Engineer: The target is a SAM domain-containing protein from Caenorhabditis, possibly just one domain of it: MDQPQLHKPREPLKVGPRGGKVYTPPGKGMDIRKWNKEDVDMWMTCFLRPDMYPNTYLATTKQQIDGETLYWMVKEPQKDIHQVLQIPFLSYRVMMRNAAAVINKHTEVTFQKNWAKFRARRNRST

The starting binder is a nanobody: DVQLQESGGGLVQAGGSLRLSCAASGSTSSIFLMGWWRQAPGKEREFVARIFLDGTTRLADSVKGRFTISIDSAENTLALQMNRLKPEDTAVYYCFARSNGQYWGQGTQVTVSS

Backbone model:
């Protein structure tokens, strides 16, 4: 074991479709609609590091985007919404890509859980 | 890799104060963010406070004015000063650090009696 994680609460690494990394806020799951604005800000540090991109990070977090807004930005994308929200285009691009990955993974995990429950009910009379 | 160890939790009466500490060891030079999350039984872990390397802070609305976050970079120690504690502050408090990876402490219990 190269890096033992003894006596720590576990935060599972999330793997997106086709093995890509899926980032979630600390202590939160993949249901984006439950993320508040602090969760979204912390989630962005995974791919928009404030020590490397301080002005871009600040300009984006000033808009106080919460998970519900982020979810609908992905589900109903509108032309030039980044200008309406006053966020840098680069921030918009990386947020949309990473949010879509989370939504897709959440859908996949939810499907597997529902399928397992369905099989368990069918088998309980055996 | 980064190892985090919390201390300072305990039992306290409502209105009281506690100071939590978190010692960081290992590969600490690449850390750009540290903070505190908490988890009450049956609830999701929630944000309490964080501090960036440049010293800028953010606190959850529920603790603003009561809690203060600070870091001693010479000692690699994160602190959370908790004043005017309420029963709803009862939780396990976890230290968190972000670098290329993310790291959690084991947690320290804070119990606020009414």

Numbering runs sequentially along each chain, not by an antibody scheme. Where does the nanobody sit?

Analyst: It covers the target's helical residues Glu38, Asp41, Met42, Thr45 and Tyr57, plus loops at Pro26 to Lys28 and Arg49 to Asp51. All three CDRs take part, along with framework aromatics. Every structure and outcome here is computed, and none is measured. Each step is compared with the reference, the best design so far.

Engineer: The binder's Arg50, in CDR2, only grazes the target's Met42. Rate R50M: helps, hurts, or neutral?

Analyst: It is predicted to hurt badly, and no reliable pose emerges. The target's Asp41 lies nearby, so the positive charge may matter more than that light contact suggests.

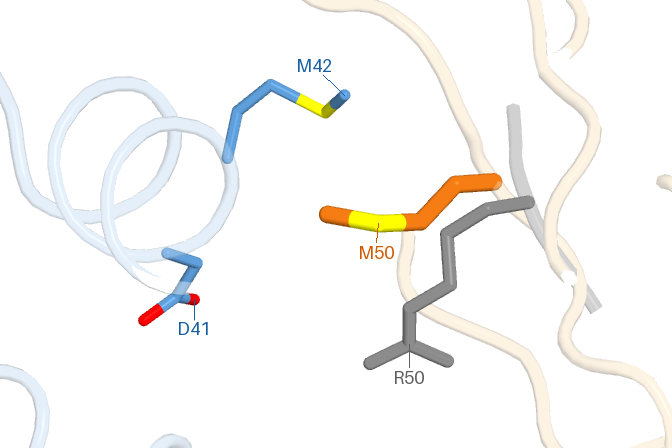
R50M beside the target's Asp41 and Met42, with the old side chain gray, the new one orange and target residues blue. Dashes in these pictures mark polar contacts in a single prediction; some don't hold up in repeat predictions, and the text doesn't count them.

Engineer: Arg58 in CDR2 forms a salt bridge with the target's Asp41, and Arg98 in CDR3 hydrogen-bonds to its Thr45. If we make R58N+R98L, do we lose affinity?

Analyst: Yes, predicted affinity falls sharply, and the binder has no dependable placement. Two charged anchors go at once, so this step cannot apportion the blame.

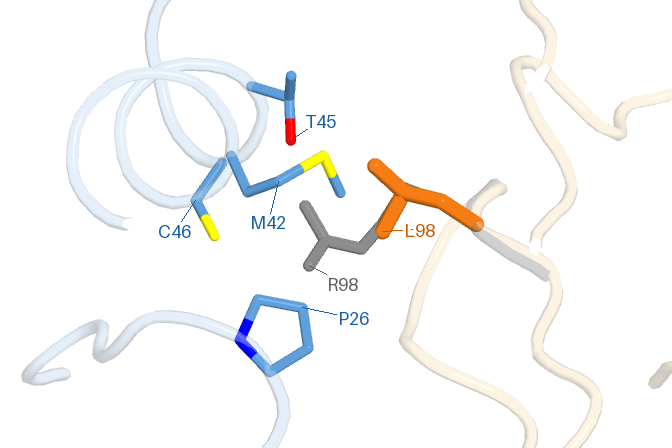
R98L overlaid on the reference pose, near the target's Pro26, Met42, Thr45 and Cys46.

Engineer: Phe96 in CDR3 rests against the target's Pro26. Is F96K predicted to strengthen or weaken binding?

Analyst: To weaken it greatly, leaving the pose uncertain. Aromatic rings stack well on proline, whereas lysine probably brings an unpaired charge into a nonpolar patch.

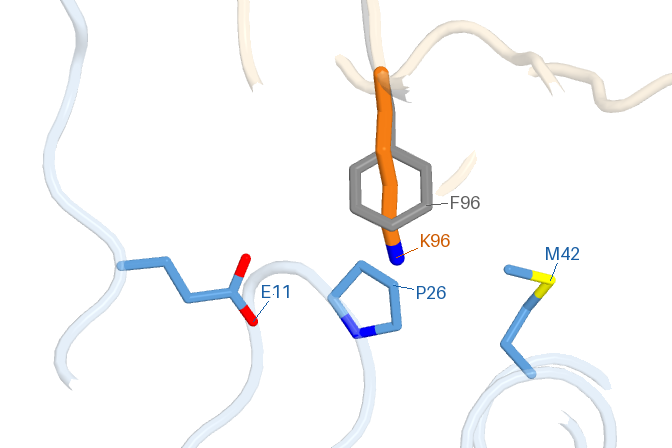
F96K overlaid on the reference pose, near the target's Glu11, Pro26 and Met42.

Engineer: Ser99 in CDR3 just brushes the target's Arg49. Is S99I a gain or a loss for binding?

Analyst: Seemingly a heavy loss, with no convincing pose predicted. The contacts don't explain it, though a branched side chain might distort the loop.

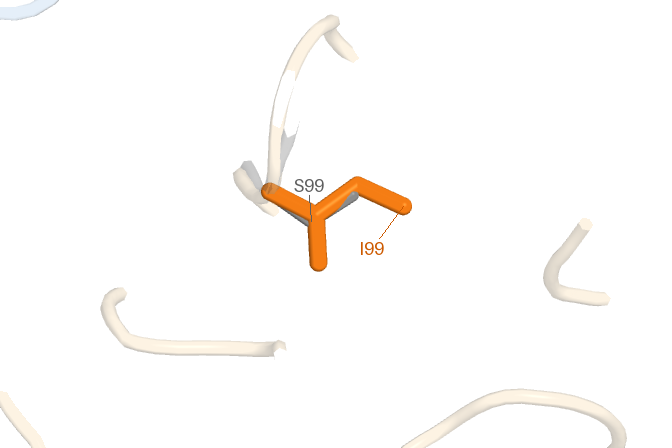
S99I overlaid on the reference pose, with no target residue close enough to draw.

Engineer: Phe32 in CDR1 lies against the target's Arg49, Pro50 and Asp51. Would F32H be a stronger or a weaker candidate?

Analyst: Much stronger, by prediction, so it becomes the reference. His32 touches only Arg49, but the pose shifts. The binder's Arg50 now packs against Met42 and hydrogen-bonds to Tyr57, while its Phe52 moves from Tyr57 to Thr45. The benefit may come from this reseating.

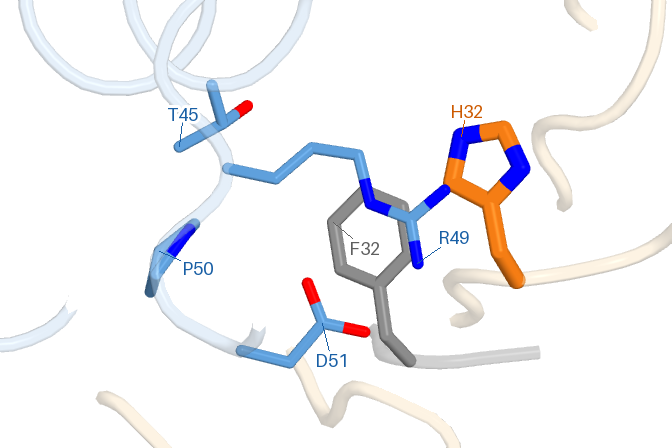
F32H with the target's Thr45, Arg49, Pro50 and Asp51.

Engineer: So His32 touches the target's Arg49, while Gly101 in CDR3 has no stable contact. Does H32W+G101W do anything to binding at all?

Analyst: Yes, it strengthens predicted binding, and both swaps carry forward. Trp32 spans the target's Thr45, Arg49 and Pro50, and Trp101 covers its Arg10, Glu11 and Pro12. The pose shifts again: the binder's Asp1 forms a salt bridge with Arg10, its Arg50 trades Met42 packing for a salt bridge with Asp41, and its Phe52 returns to Tyr57. Broad rings plausibly suit these proline-containing loops, but neither swap can be credited alone.

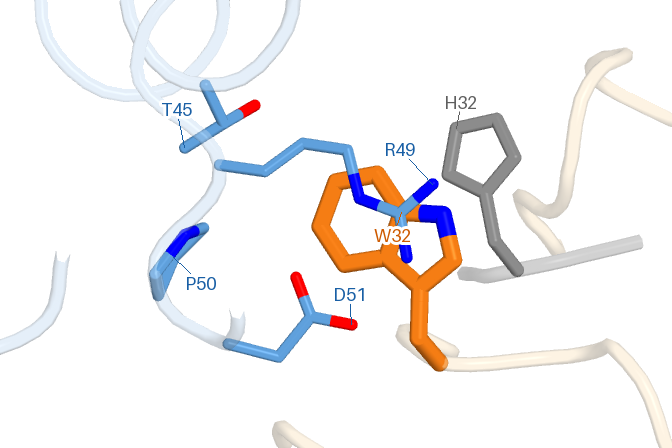
H32W with the target's Thr45, Arg49, Pro50 and Asp51.

Engineer: Phe52 in CDR2 sits against the target's Pro50 and Tyr57. Rate F52W: helps, hurts, or neutral?

Analyst: It hurts considerably in the prediction. Trp52 keeps both contacts and adds Thr45, but the binder's Arg58 loses the target's Glu38 and Thr61, and its Asp61 loses a salt bridge with Lys37. The larger ring may lever that edge away.

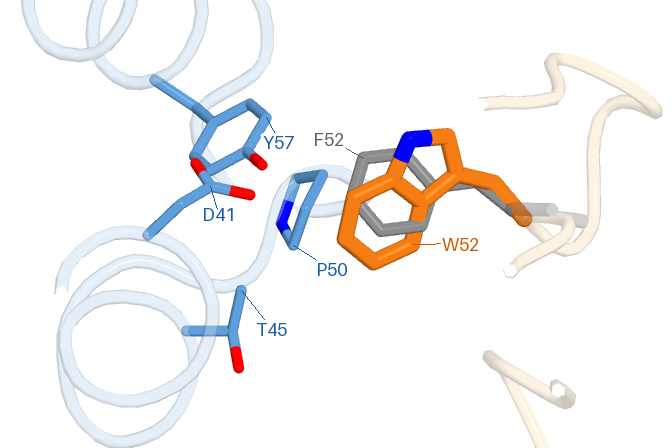
F52W with the target's Asp41, Thr45, Pro50 and Tyr57.

Engineer: Asn100 in CDR3 now lightly touches the target's Leu13 and Arg49. If we make N100M, do we lose affinity?

Analyst: Yes, modelled affinity drops steeply, and no pose is trustworthy. Asn100 hydrogen-bonds to Arg49 in the starting design, so a short polar side chain may suit this spot or support the loop's shape.

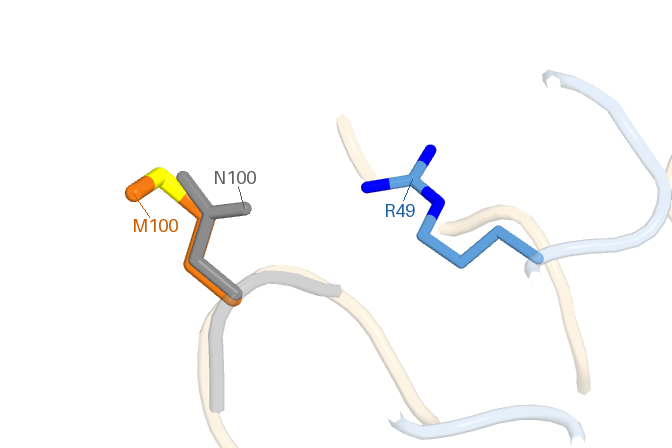
N100M overlaid on the reference pose, beside the target's Arg49.

Engineer: Gln102 in CDR3 packs against the target's Glu11 and Leu13. It has a backbone-to-backbone hydrogen bond with Glu11, plus a second bond to that residue. Is Q102Y predicted to strengthen or weaken binding?

Analyst: To weaken it markedly. Tyr102 keeps the backbone pairing and reaches the target's Pro26 and Thr24 backbone, but gives up Leu13 and the second Glu11 bond. The binder's Arg98 also loses its bond to the Met42 backbone. The slimmer amide probably fits this network better.

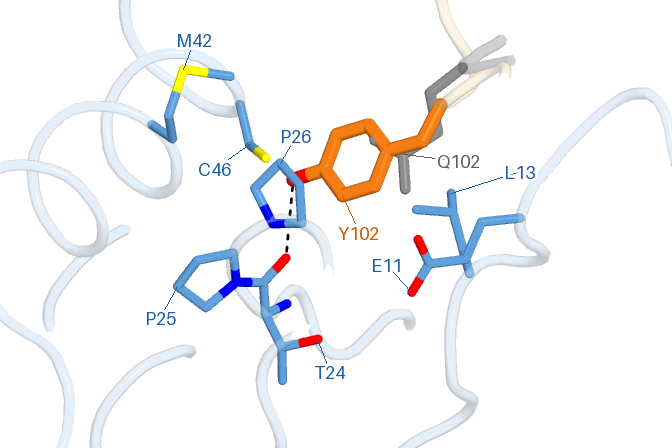
Q102Y with target residues including Glu11, Leu13, Thr24, Pro26 and Met42.

Engineer: Back to the binder's Phe52, against the target's Pro50 and Tyr57. Is F52Y a gain or a loss?

Analyst: A large predicted loss. Tyr52 keeps the packing and adds a hydrogen bond to Tyr57, yet the binder's Arg58 again loses Thr61. As with tryptophan, extra size seems to disturb a neighbor.

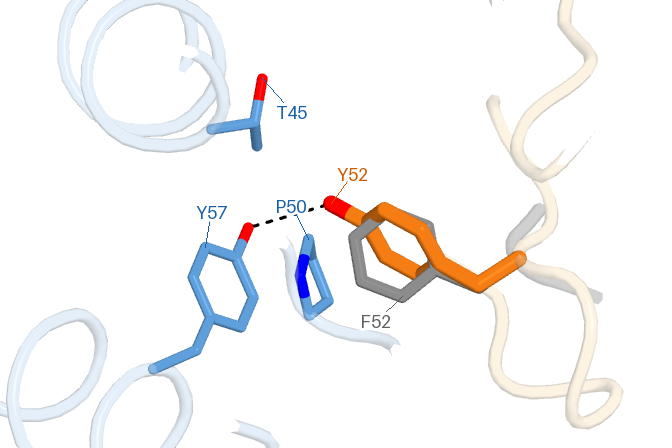
F52Y with the target's Thr45, Pro50 and Tyr57.

Engineer: The binder's Arg98 now touches the target's Leu13 and hydrogen-bonds to Thr45 and the Met42 backbone. Tyr103, also in CDR3, leans on the target's Arg10. Would R98Q+Y103R be a stronger or a weaker candidate?

Analyst: Far weaker, it seems, as the prediction settles on no clear pose. Glutamine lacks arginine's reach and charge, and Arg103 could be repelled by Arg10. Either or both could be responsible.

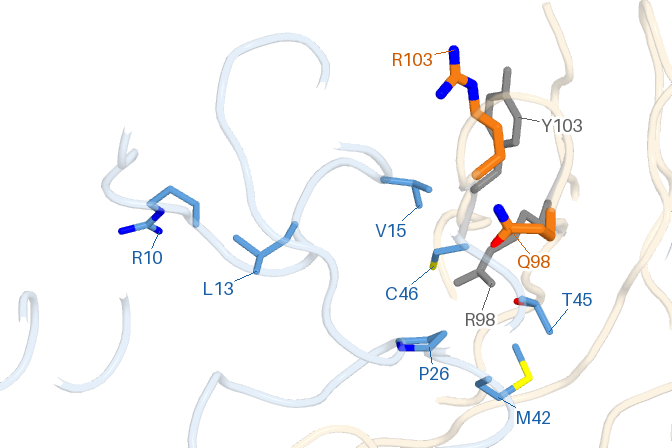
R98Q+Y103R with target residues including Arg10, Leu13, Met42 and Thr45.

Engineer: The binder's Phe96 rests on the target's Pro26, and its Gln102 holds Glu11 and Leu13. Does F96L+Q102Y do anything to binding?

Analyst: Yes, it weakens predicted binding. Leu96 still touches Pro26, while Tyr102 again drops Leu13 and the second Glu11 bond. The loss is smaller than with Q102Y alone, so leucine may make room for the tyrosine, though the contacts don't establish that.

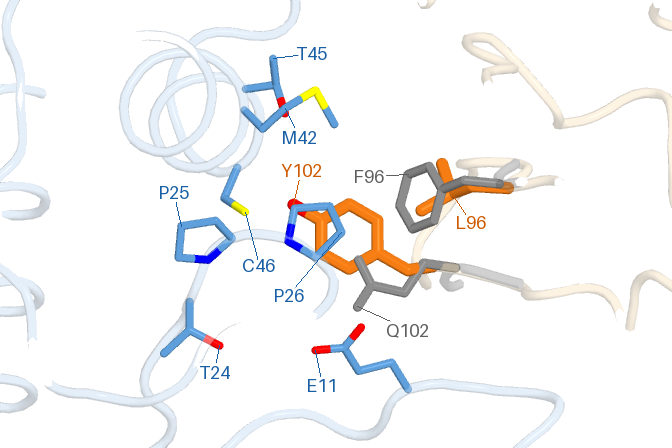
F96L+Q102Y with target residues including Glu11, Pro26 and Met42.

Engineer: The binder's Trp101 covers the target's Arg10, Glu11 and Pro12. Rate W101I: helps, hurts, or neutral?

Analyst: It is expected to hurt severely, and the pose becomes unreliable. Isoleucine probably cannot replace a flat ring lying across three residues. Glycine did allow a pose earlier, so branching near the backbone may also be a problem.

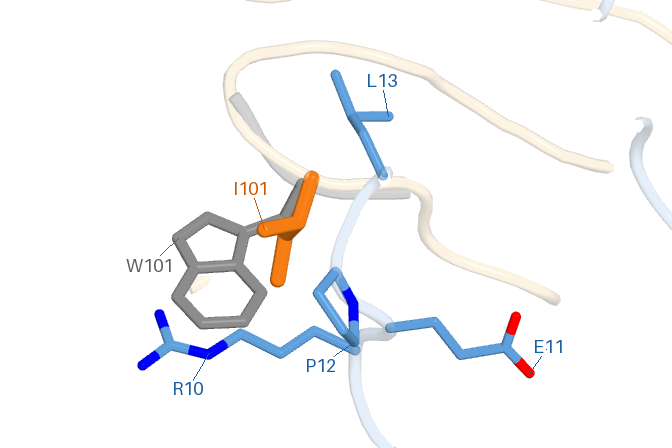
W101I overlaid on the reference pose, near the target's Arg10 to Leu13.

Engineer: The binder's Phe52 still contacts the target's Pro50 and Tyr57. If we make F52L, do we lose affinity?

Analyst: No, we gain predicted affinity, and this becomes the reference. Leu52 keeps only Pro50, while the binder's Arg58 gains packing against Asp41. Both larger rings cost Arg58 contacts, so a compact side chain here plausibly lets it settle.

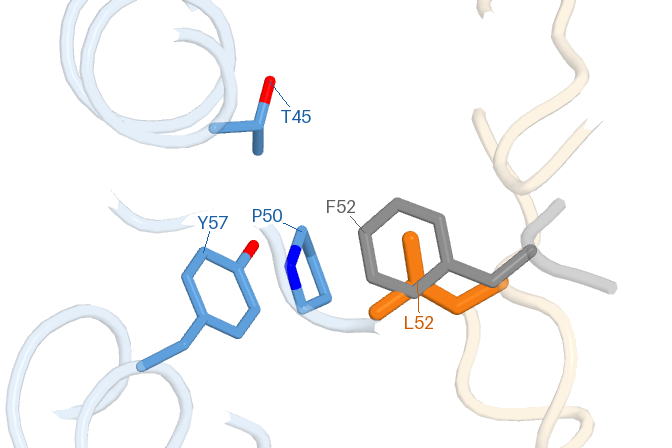
F52L with the target's Thr45, Pro50 and Tyr57.

Engineer: With Leu52 in place, the binder's Gln102 has the same contacts with the target's Glu11 and Leu13. Is Q102Y predicted to strengthen or weaken binding here?

Analyst: To weaken it. Tyr102 reaches Pro26 and the Thr24 backbone but leaves Glu11 altogether. The pose shifts, and the binder's Asp1 loses its salt bridge with Arg10. Those new contacts apparently don't repay the lost hold on that loop.

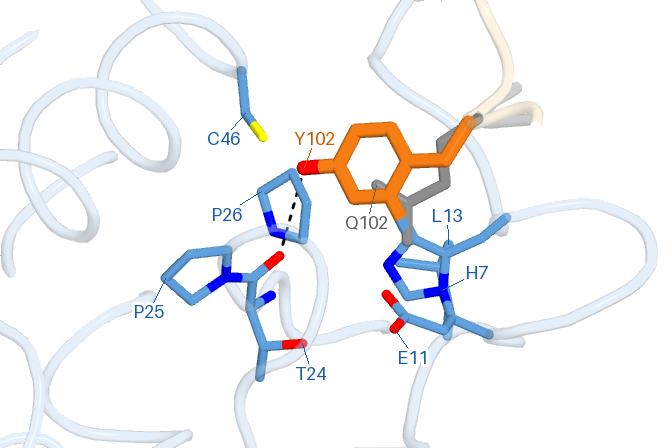
Q102Y with target residues including Glu11, Leu13, Thr24 and Pro26.

Engineer: The binder's Arg98 still links the target's Leu13, Met42 backbone and Thr45. Is R98L alone a gain or a loss?

Analyst: A major loss in the prediction, with no credible pose. Leucine's side chain can make neither hydrogen bond, which suggests this swap could have been enough to undo R58N+R98L.

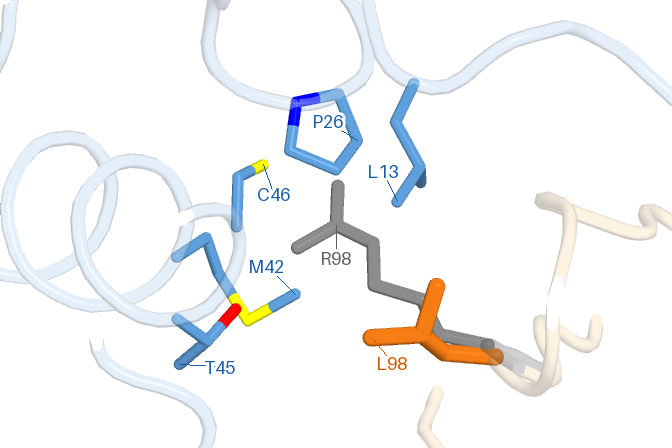
R98L overlaid on the reference pose, near the target's Leu13, Pro26, Met42, Thr45 and Cys46.

Engineer: The binder's Tyr103 lies against the target's Arg10. Would Y103H be a stronger or a weaker candidate?

Analyst: Weaker, as modelled. His103 still touches Arg10, so the contacts don't show why. Tyrosine's larger, electron-rich ring may be the better partner for a positive charge.

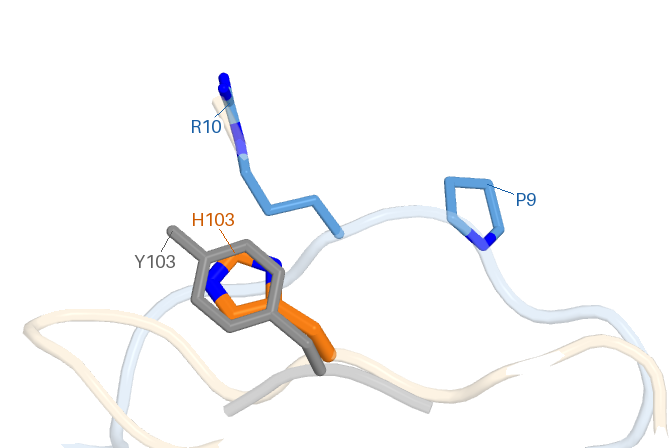
Y103H with the target's Pro9 and Arg10.

Engineer: The binder's Arg98 holds the target's Leu13, Met42 and Thr45, and its Trp101 covers Arg10 to Pro12. Does R98E+W101F do anything to binding?

Analyst: Yes, it weakens predicted binding drastically, and no firm pose remains. Glutamate reverses the charge and cannot donate arginine's hydrogen bonds. That might suffice, so phenylalanine at 101 can't be judged separately.

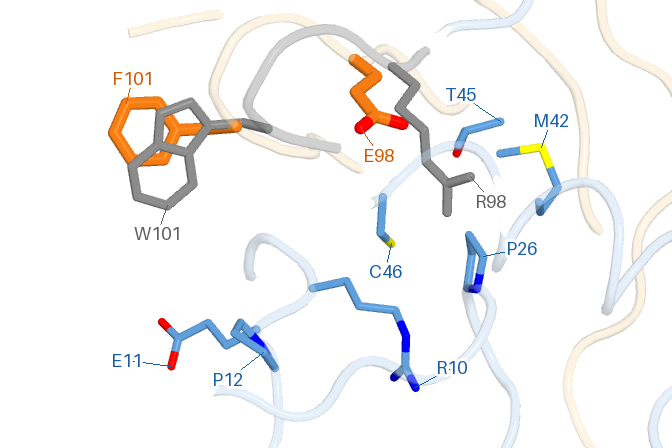
R98E+W101F with target residues including Arg10, Glu11, Pro12, Met42 and Thr45.

Engineer: Which design comes out best?

Analyst: The one carrying F32W+F52L+G101W relative to the start. It is predicted to bind far better, with a confidently modelled interface: DVQLQESGGGLVQAGGSLRLSCAASGSTSSIWLMGWWRQAPGKEREFVARILLDGTTRLADSVKGRFTISIDSAENTLALQMNRLKPEDTAVYYCFARSNWQYWGQGTQVTVSS

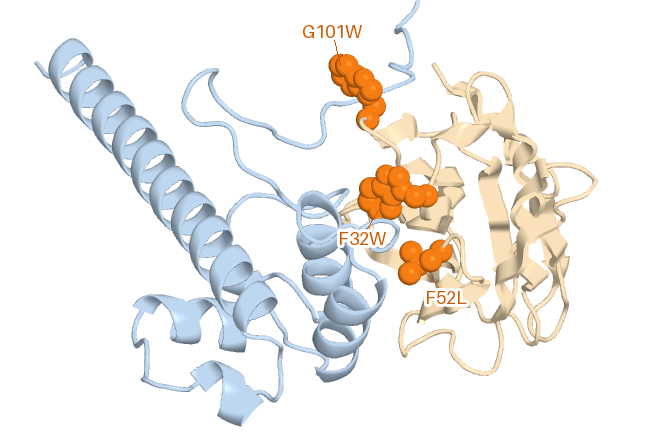
The final complex, with the target pale blue, the binder pale orange and side chains that differ from the start as orange spheres.

Engineer: What does this target want from a binder?

Analyst: The predictions favor a nonpolar core held by polar anchors. The binder's Leu33, Trp37, Phe47, Phe96 and Trp104 together cover the target's Pro26 and Met42, though only position 96 is varied here. Binder arginines at 50 and 58 pair with the target's Asp41, and Arg98 bonds to Thr45 and the Met42 backbone. Every variant replacing any of these arginines fares much worse, although Arg58 is never changed alone.

On the target's Arg10 to Leu13 loop, the predictions favor the binder's Trp101, Gln102 and Tyr103: two broad rings flanking a hydrogen-bonding amide. Near the target's Pro50 they favor compact leucine at binder position 52. At 32, histidine beats phenylalanine, and tryptophan does better still when introduced with Trp101.

They argue against lysine at binder position 96, bulky hydrophobic replacements for the small polar Ser99 and Asn100, isoleucine at 101, tyrosine at 102 and larger rings at 52. An added contact seems to be of little use when it costs a neighboring anchor.